# Shaping a nanobody against a Paenibacillus ASCH domain

A loop leucine lies at the centre of this site on an ASCH domain-containing protein from Paenibacillus, flanked by a short strand and an acidic helix. The structures and outcomes here are model predictions, and experiments might show otherwise.

Target: MKIGDKVYLKAVGNMARGRKELLIKESEITKIGRKYFEVGGGSKPIKFFIENLKQENGGYAANWELYNSKQEIFDEEEFKQLLRDIRSKFNTYGVVNLTLEQLKRISEIINE

Starting nanobody: EVQLVESGGGLVQAGGSLRLSCVASGIIFGINRAAWYRQPPGNERDWVATIFHGLTFYADSVKGRFTVSRDNAKNTLYLQMNSLEPEDTATYYCWDIRRDIWGQGTLVTVSS

Numbering is sequential along each chain, not by an antibody scheme. Every swap is made in the binder and judged against the incumbent, the best design so far.

## 1. An aromatic in CDR2

Checked in silico, Phe52→Met looks like a wash, and the incumbent stays. Methionine keeps phenylalanine's contacts with target Leu53 and Leu66 but loses Tyr67. Covering the leucines apparently needs no ring.

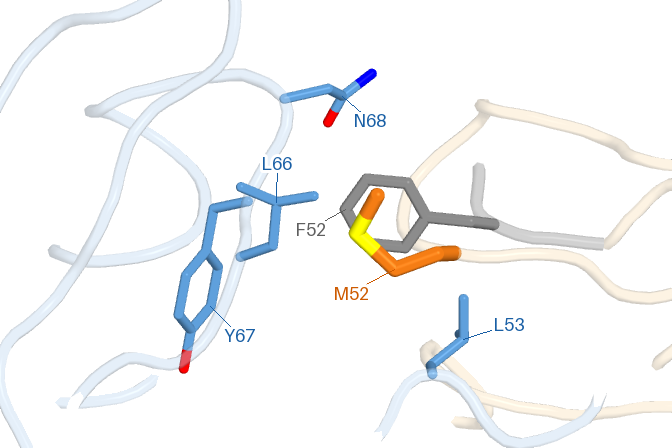
Phe52→Met near target Leu53, Leu66 and Tyr67, with the old side chain gray, the new one orange and target residues blue. In every panel, a dashed line is a polar contact in that particular model; the text goes by what most predictions agree on, which may be fewer bonds.

## 2. A charge in CDR3

With Ile97→Lys, the binder likely ranks far below the incumbent. Isoleucine rests against target Asn52 and Leu53, whereas the lysine variant finds no reliable pose. Lysine may replace that packing poorly.

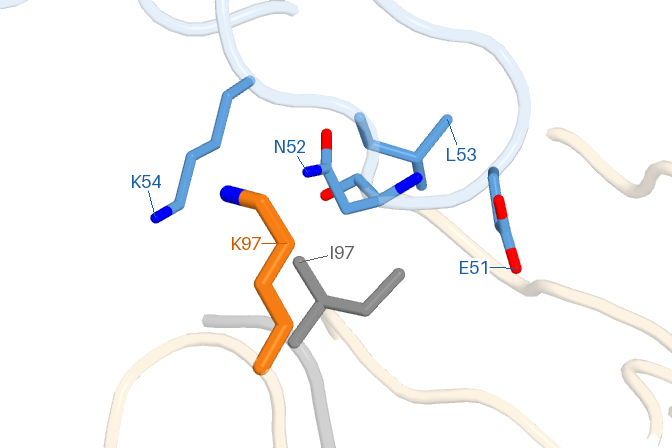
Ile97→Lys near target Asn52, Leu53 and Lys54.

## 3. The start of CDR2

Thr50→Asp likely disfavors complex formation strongly. Threonine hydrogen-bonds to the backbone of target Ile50 and touches Leu53. Aspartate leaves the pose uncertain, perhaps because it buries a negative charge near target Glu51.

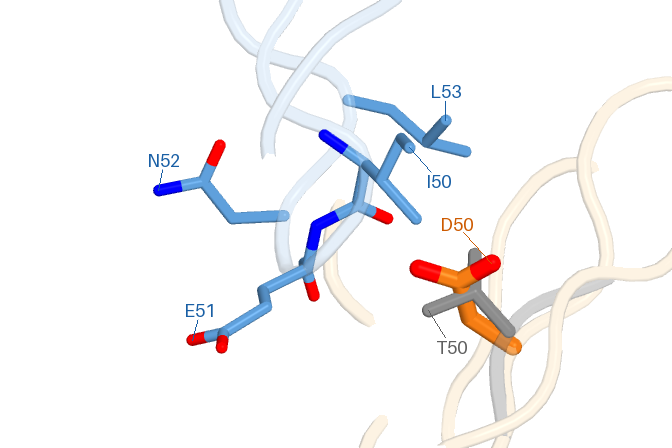
Thr50→Asp, laid onto the incumbent's pose, near target Ile50, Glu51 and Leu53.

## 4. Positions 55 and 100

The Leu55→Trp/Asp100→Asn variant looks like a better binder in the model and becomes the incumbent. Leucine reaches only target Met1, while the broad indole also covers Asp5, Val7 and Asn68. Binder Tyr37 gains a hydrogen bond to target Glu51. Position 100 makes no lasting contact either way, so tryptophan is the likelier contributor, though the swaps are not separated.

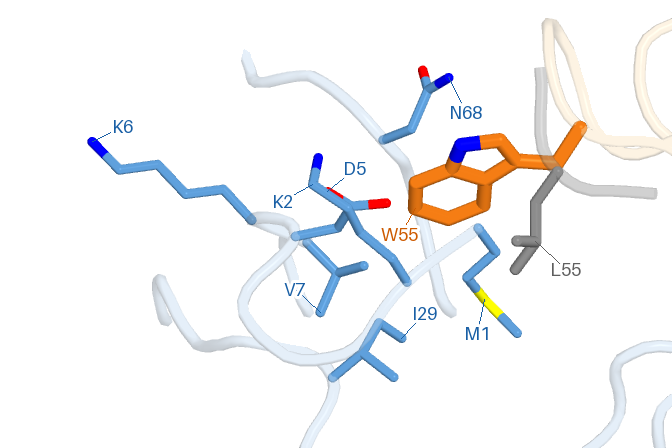
Leu55→Trp near target Met1, Asp5, Val7 and Asn68.

## 5. Across CDR1 and CDR2

Phe29→His/Arg33→Lys/Thr50→Gln/Ile51→Leu is predicted to bind far more loosely than the incumbent. No dependable pose emerges. The swaps disturb Phe29's packing on the target helix, Arg33's salt bridge to target Glu72 and Thr50's backbone hydrogen bond, so blame cannot be assigned.

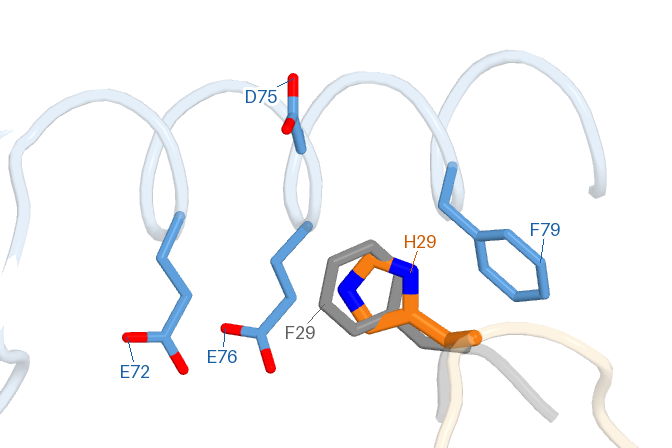
Phe29→His, laid onto the incumbent's pose, near target Asp75, Glu76 and Phe79.

## 6. Two methionines

For predicted binding, Phe52→Met/Trp55→Met is detrimental. Met52 again gives up target Tyr67, and Met55 trades target Asp5 for Ile29. Since Phe52→Met alone was neutral earlier, losing the rigid indole probably explains the decline.

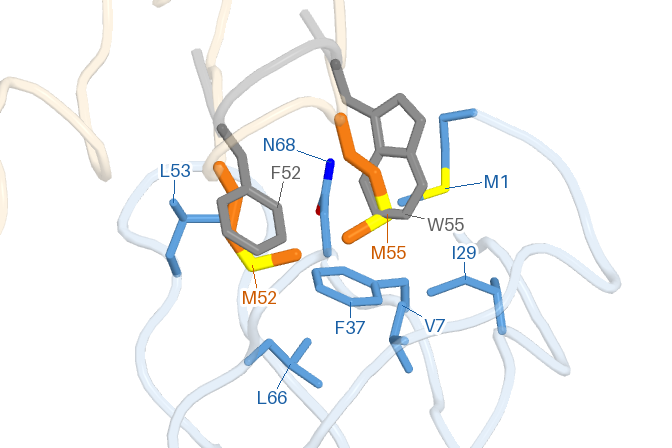
Trp55→Met and Phe52→Met near target Met1, Val7, Leu53 and Leu66.

## 7. Tyrosines and aliphatics

In silico, Ile27→Leu/Ala35→Val/Phe52→Tyr/Trp55→Tyr looks like a major downgrade. Tyr55 hydrogen-bonds to target Asp5 but leaves Val7 and Asn68. Tyr52 exchanges target Tyr67 for Met1, and Leu27 loses target Phe79. The new polar contact seemingly cannot repay the lost packing.

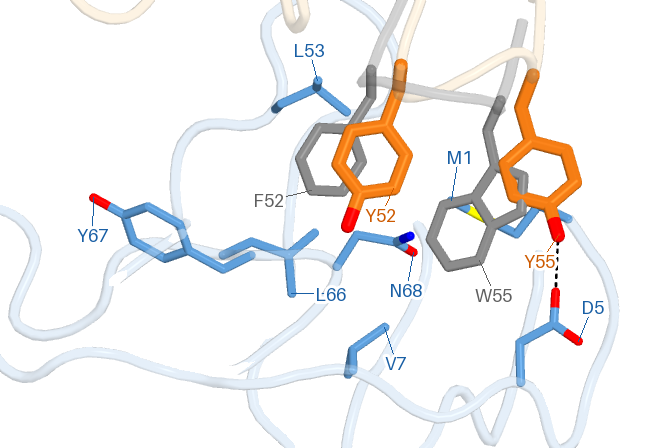
Trp55→Tyr and Phe52→Tyr near target Met1, Asp5, Val7 and Tyr67.

## 8. Positions 33 and 55

With Arg33→His/Trp55→Phe, the binder likely ranks below the incumbent. Histidine keeps the hydrogen bond to target Leu66's backbone but loses the Glu72 salt bridge. Phenylalanine's smaller ring misses target Val7 and Asn68. Either loss could matter.

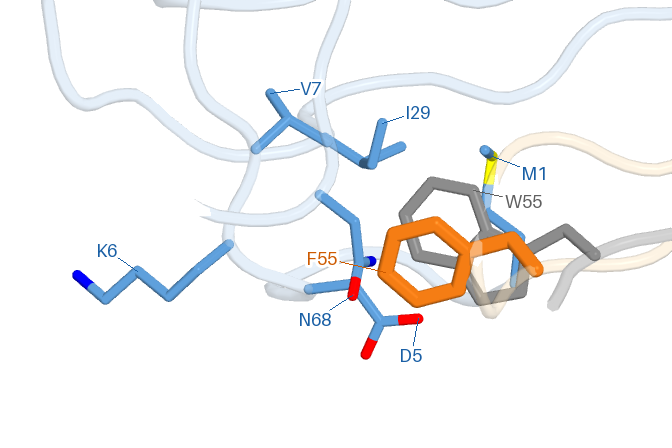
Trp55→Phe near target Met1, Asp5, Val7 and Asn68.

## 9. Facing the helix

Phe29→Leu likely favors complex formation, and it is carried forward. Both side chains lie against target Asp75, Glu76 and Phe79, so these contacts do not explain the gain. The smaller leucine may let the binder settle, as its Phe52 now also reaches target Asn68.

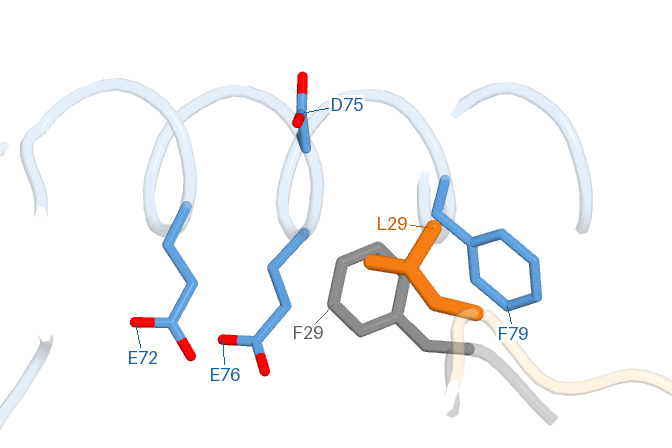
Phe29→Leu near target Asp75, Glu76 and Phe79.

## 10. Methionine and aspartate

The Phe52→Met/Trp55→Asp variant is modelled as a worse binder than the incumbent. Met52 loses target Tyr67 and Asn68. Asp55 hydrogen-bonds to target Met1's backbone but abandons Asp5 and Val7. A short acid seems ill suited to a patch that is partly hydrophobic and already carries an aspartate.

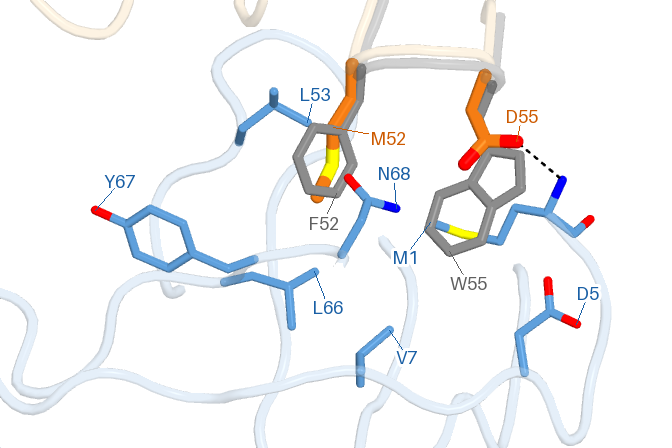
Phe52→Met and Trp55→Asp near target Met1, Asp5, Val7 and Tyr67.

## 11. Two sites in CDR1

Leu29→Val/Ala35→Arg is expected to bind much more weakly. The model cannot place it with confidence. Valine may be too short for the target helix, or arginine too bulky where alanine only grazes target Glu51.

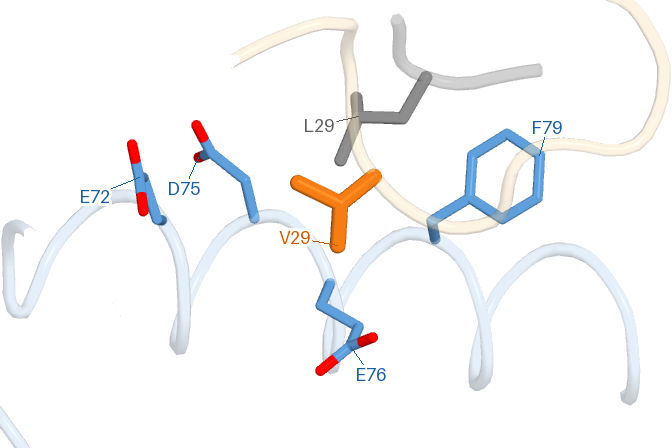
Leu29→Val near target Asp75, Glu76 and Phe79.

## 12. Positions 29 and 98

As far as modelled binding goes, Leu29→Trp/Arg98→Ser is detrimental. Tryptophan meets the same helix residues as leucine. Serine, however, forfeits arginine's salt bridges to target Glu65 and Glu76 and its hydrogen bond to Tyr67. That is a plausible cause, although tryptophan's bulk may contribute.

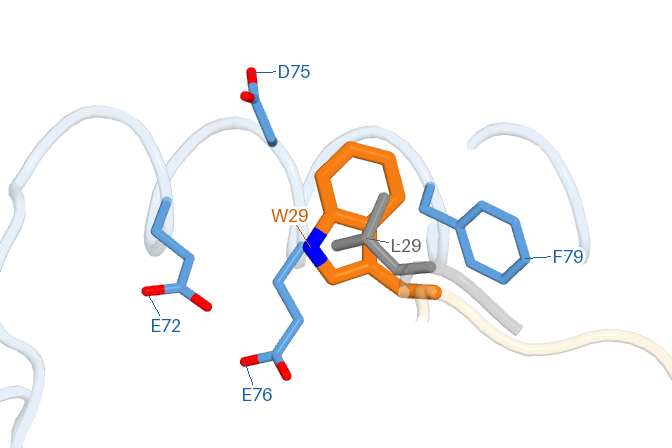
Leu29→Trp near target Asp75, Glu76 and Phe79.

## 13. Across CDR1 and CDR3

Checked in silico, Ile28→Thr/Arg33→Gln/Trp95→Tyr/Ile97→Arg looks like an upgrade, and it becomes the incumbent. Arg97 keeps isoleucine's contact with target Leu53, adds Lys54 and forms a salt bridge with Glu65. Gln33 retains the bond to target Leu66's backbone and replaces the Glu72 salt bridge with a hydrogen bond. Thr28 and Tyr95 only brush the target.

Lysine's earlier result at 97 therefore does not rule out positive charge. Arginine's reach may suit Glu65 better, or the accompanying swaps may make room for it.

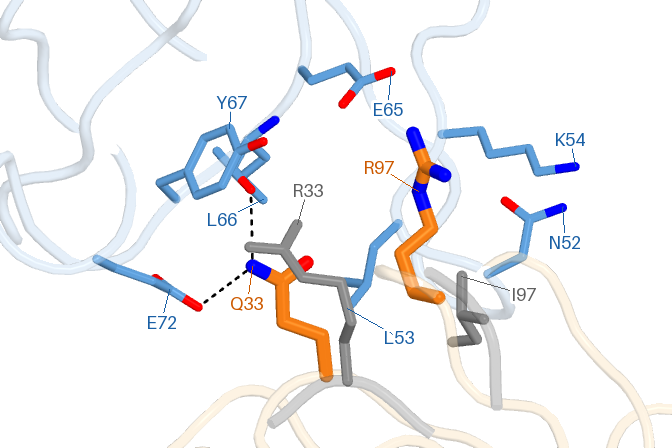
Arg33→Gln and Ile97→Arg near target Leu53, Glu65, Leu66 and Glu72.

## 14. Positions 29, 33, 55 and 95

With Leu29→Phe/Gln33→Arg/Trp55→Ile/Tyr95→Trp, the binder likely ranks far below the incumbent. No convincing pose remains. Isoleucine probably cannot span the target's Met1 and Val7 patch as tryptophan does, but the restored starting residues could also conflict with Arg97.

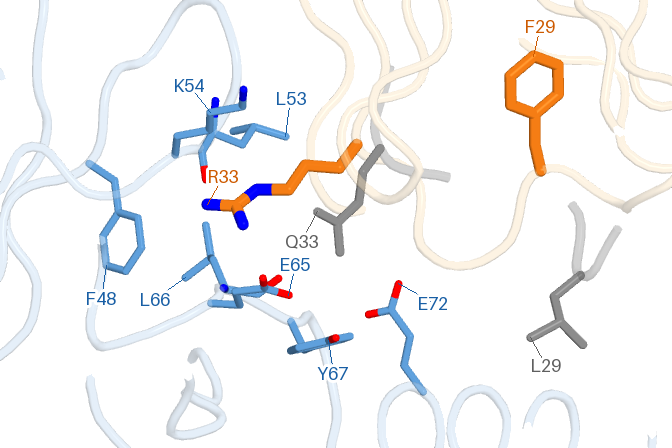
Gln33→Arg and Leu29→Phe, laid onto the incumbent's pose, with target Leu53, Leu66 and Glu72.

## 15. The base of CDR3

Tyr95→Lys likely disfavors complex formation severely. Tyrosine only skims target Asn52 and Lys54, and lysine holds no steady contact, which hardly explains so large a drop. Repulsion from target Lys54 or a shifted loop may be responsible, and binder Gln33 does lose its bond to target Glu72.

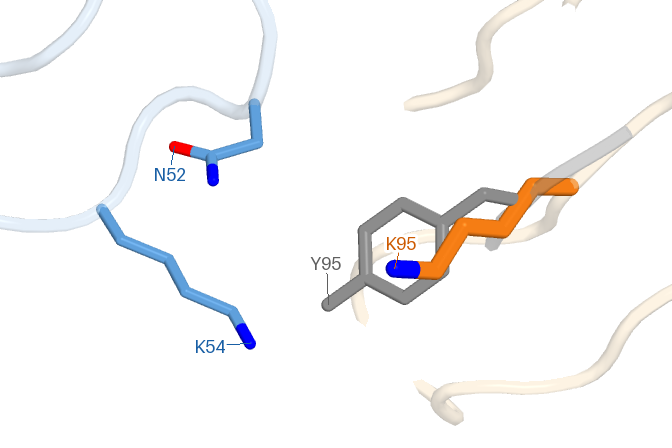
Tyr95→Lys near target Asn52 and Lys54.

## 16. Redistributing arginines

The Asn32→Tyr/Gln33→Arg/Trp55→Arg/Arg97→Ala variant looks like a far worse binder in the model. Arg33 and Arg55 form salt bridges with target Glu72 and Asp5, while position 32 stays peripheral. Yet Arg55 leaves target Val7 and Ile29, and Ala97 loses target Leu53 and Glu65. The added charge pairs apparently cannot offset these losses.

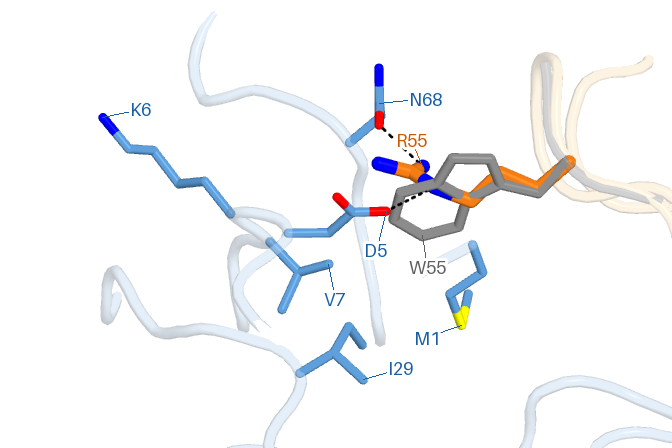
Trp55→Arg near target Met1, Asp5, Val7 and Ile29.

## The resulting design

Variant 13 is the best overall, with a confidently modelled interface and a far better predicted ranking than the start. It carries Ile28→Thr/Phe29→Leu/Arg33→Gln/Leu55→Trp/Trp95→Tyr/Ile97→Arg/Asp100→Asn.

Final nanobody: EVQLVESGGGLVQAGGSLRLSCVASGITLGINQAAWYRQPPGNERDWVATIFHGWTFYADSVKGRFTVSRDNAKNTLYLQMNSLEPEDTATYYCYDRRRNIWGQGTLVTVSS

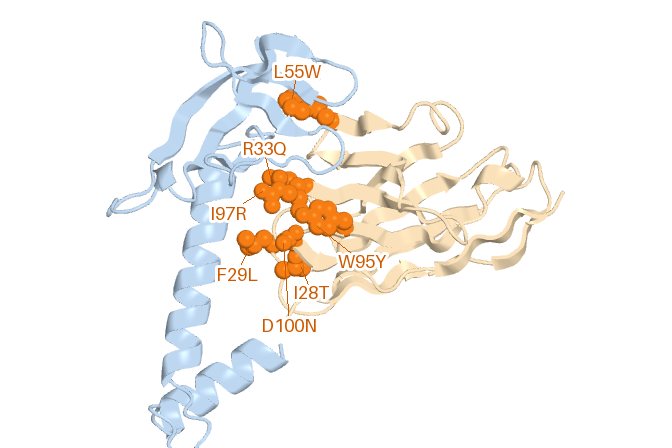
The final complex, with the target pale blue, the binder pale orange and side chains that differ from the start as orange spheres.

## What this target wants

The predictions favor hydrophobic cover edged with polar contacts. Binder position 52 needs a nonpolar side chain over target Leu53 and Leu66. Tryptophan at 55 spans target Met1, Asp5, Val7 and Ile29, and leucine at 29 suits the helix at Phe79.

Around these, the predictions favor threonine at 50 and a hydrogen-bond donor such as glutamine at 33 to meet the target backbone. They also favor arginines at 97 and 98, facing target Glu65 and Glu76, and an aromatic at 95. Support for Trp55, Gln33 and both arginines comes from combined swaps.

The clearest things to avoid are aspartate at 50 and lysine at 95 or 97. Giving up packing at 55 for a hydrogen bond or salt bridge also accompanies weaker predicted binding in each variant that does so.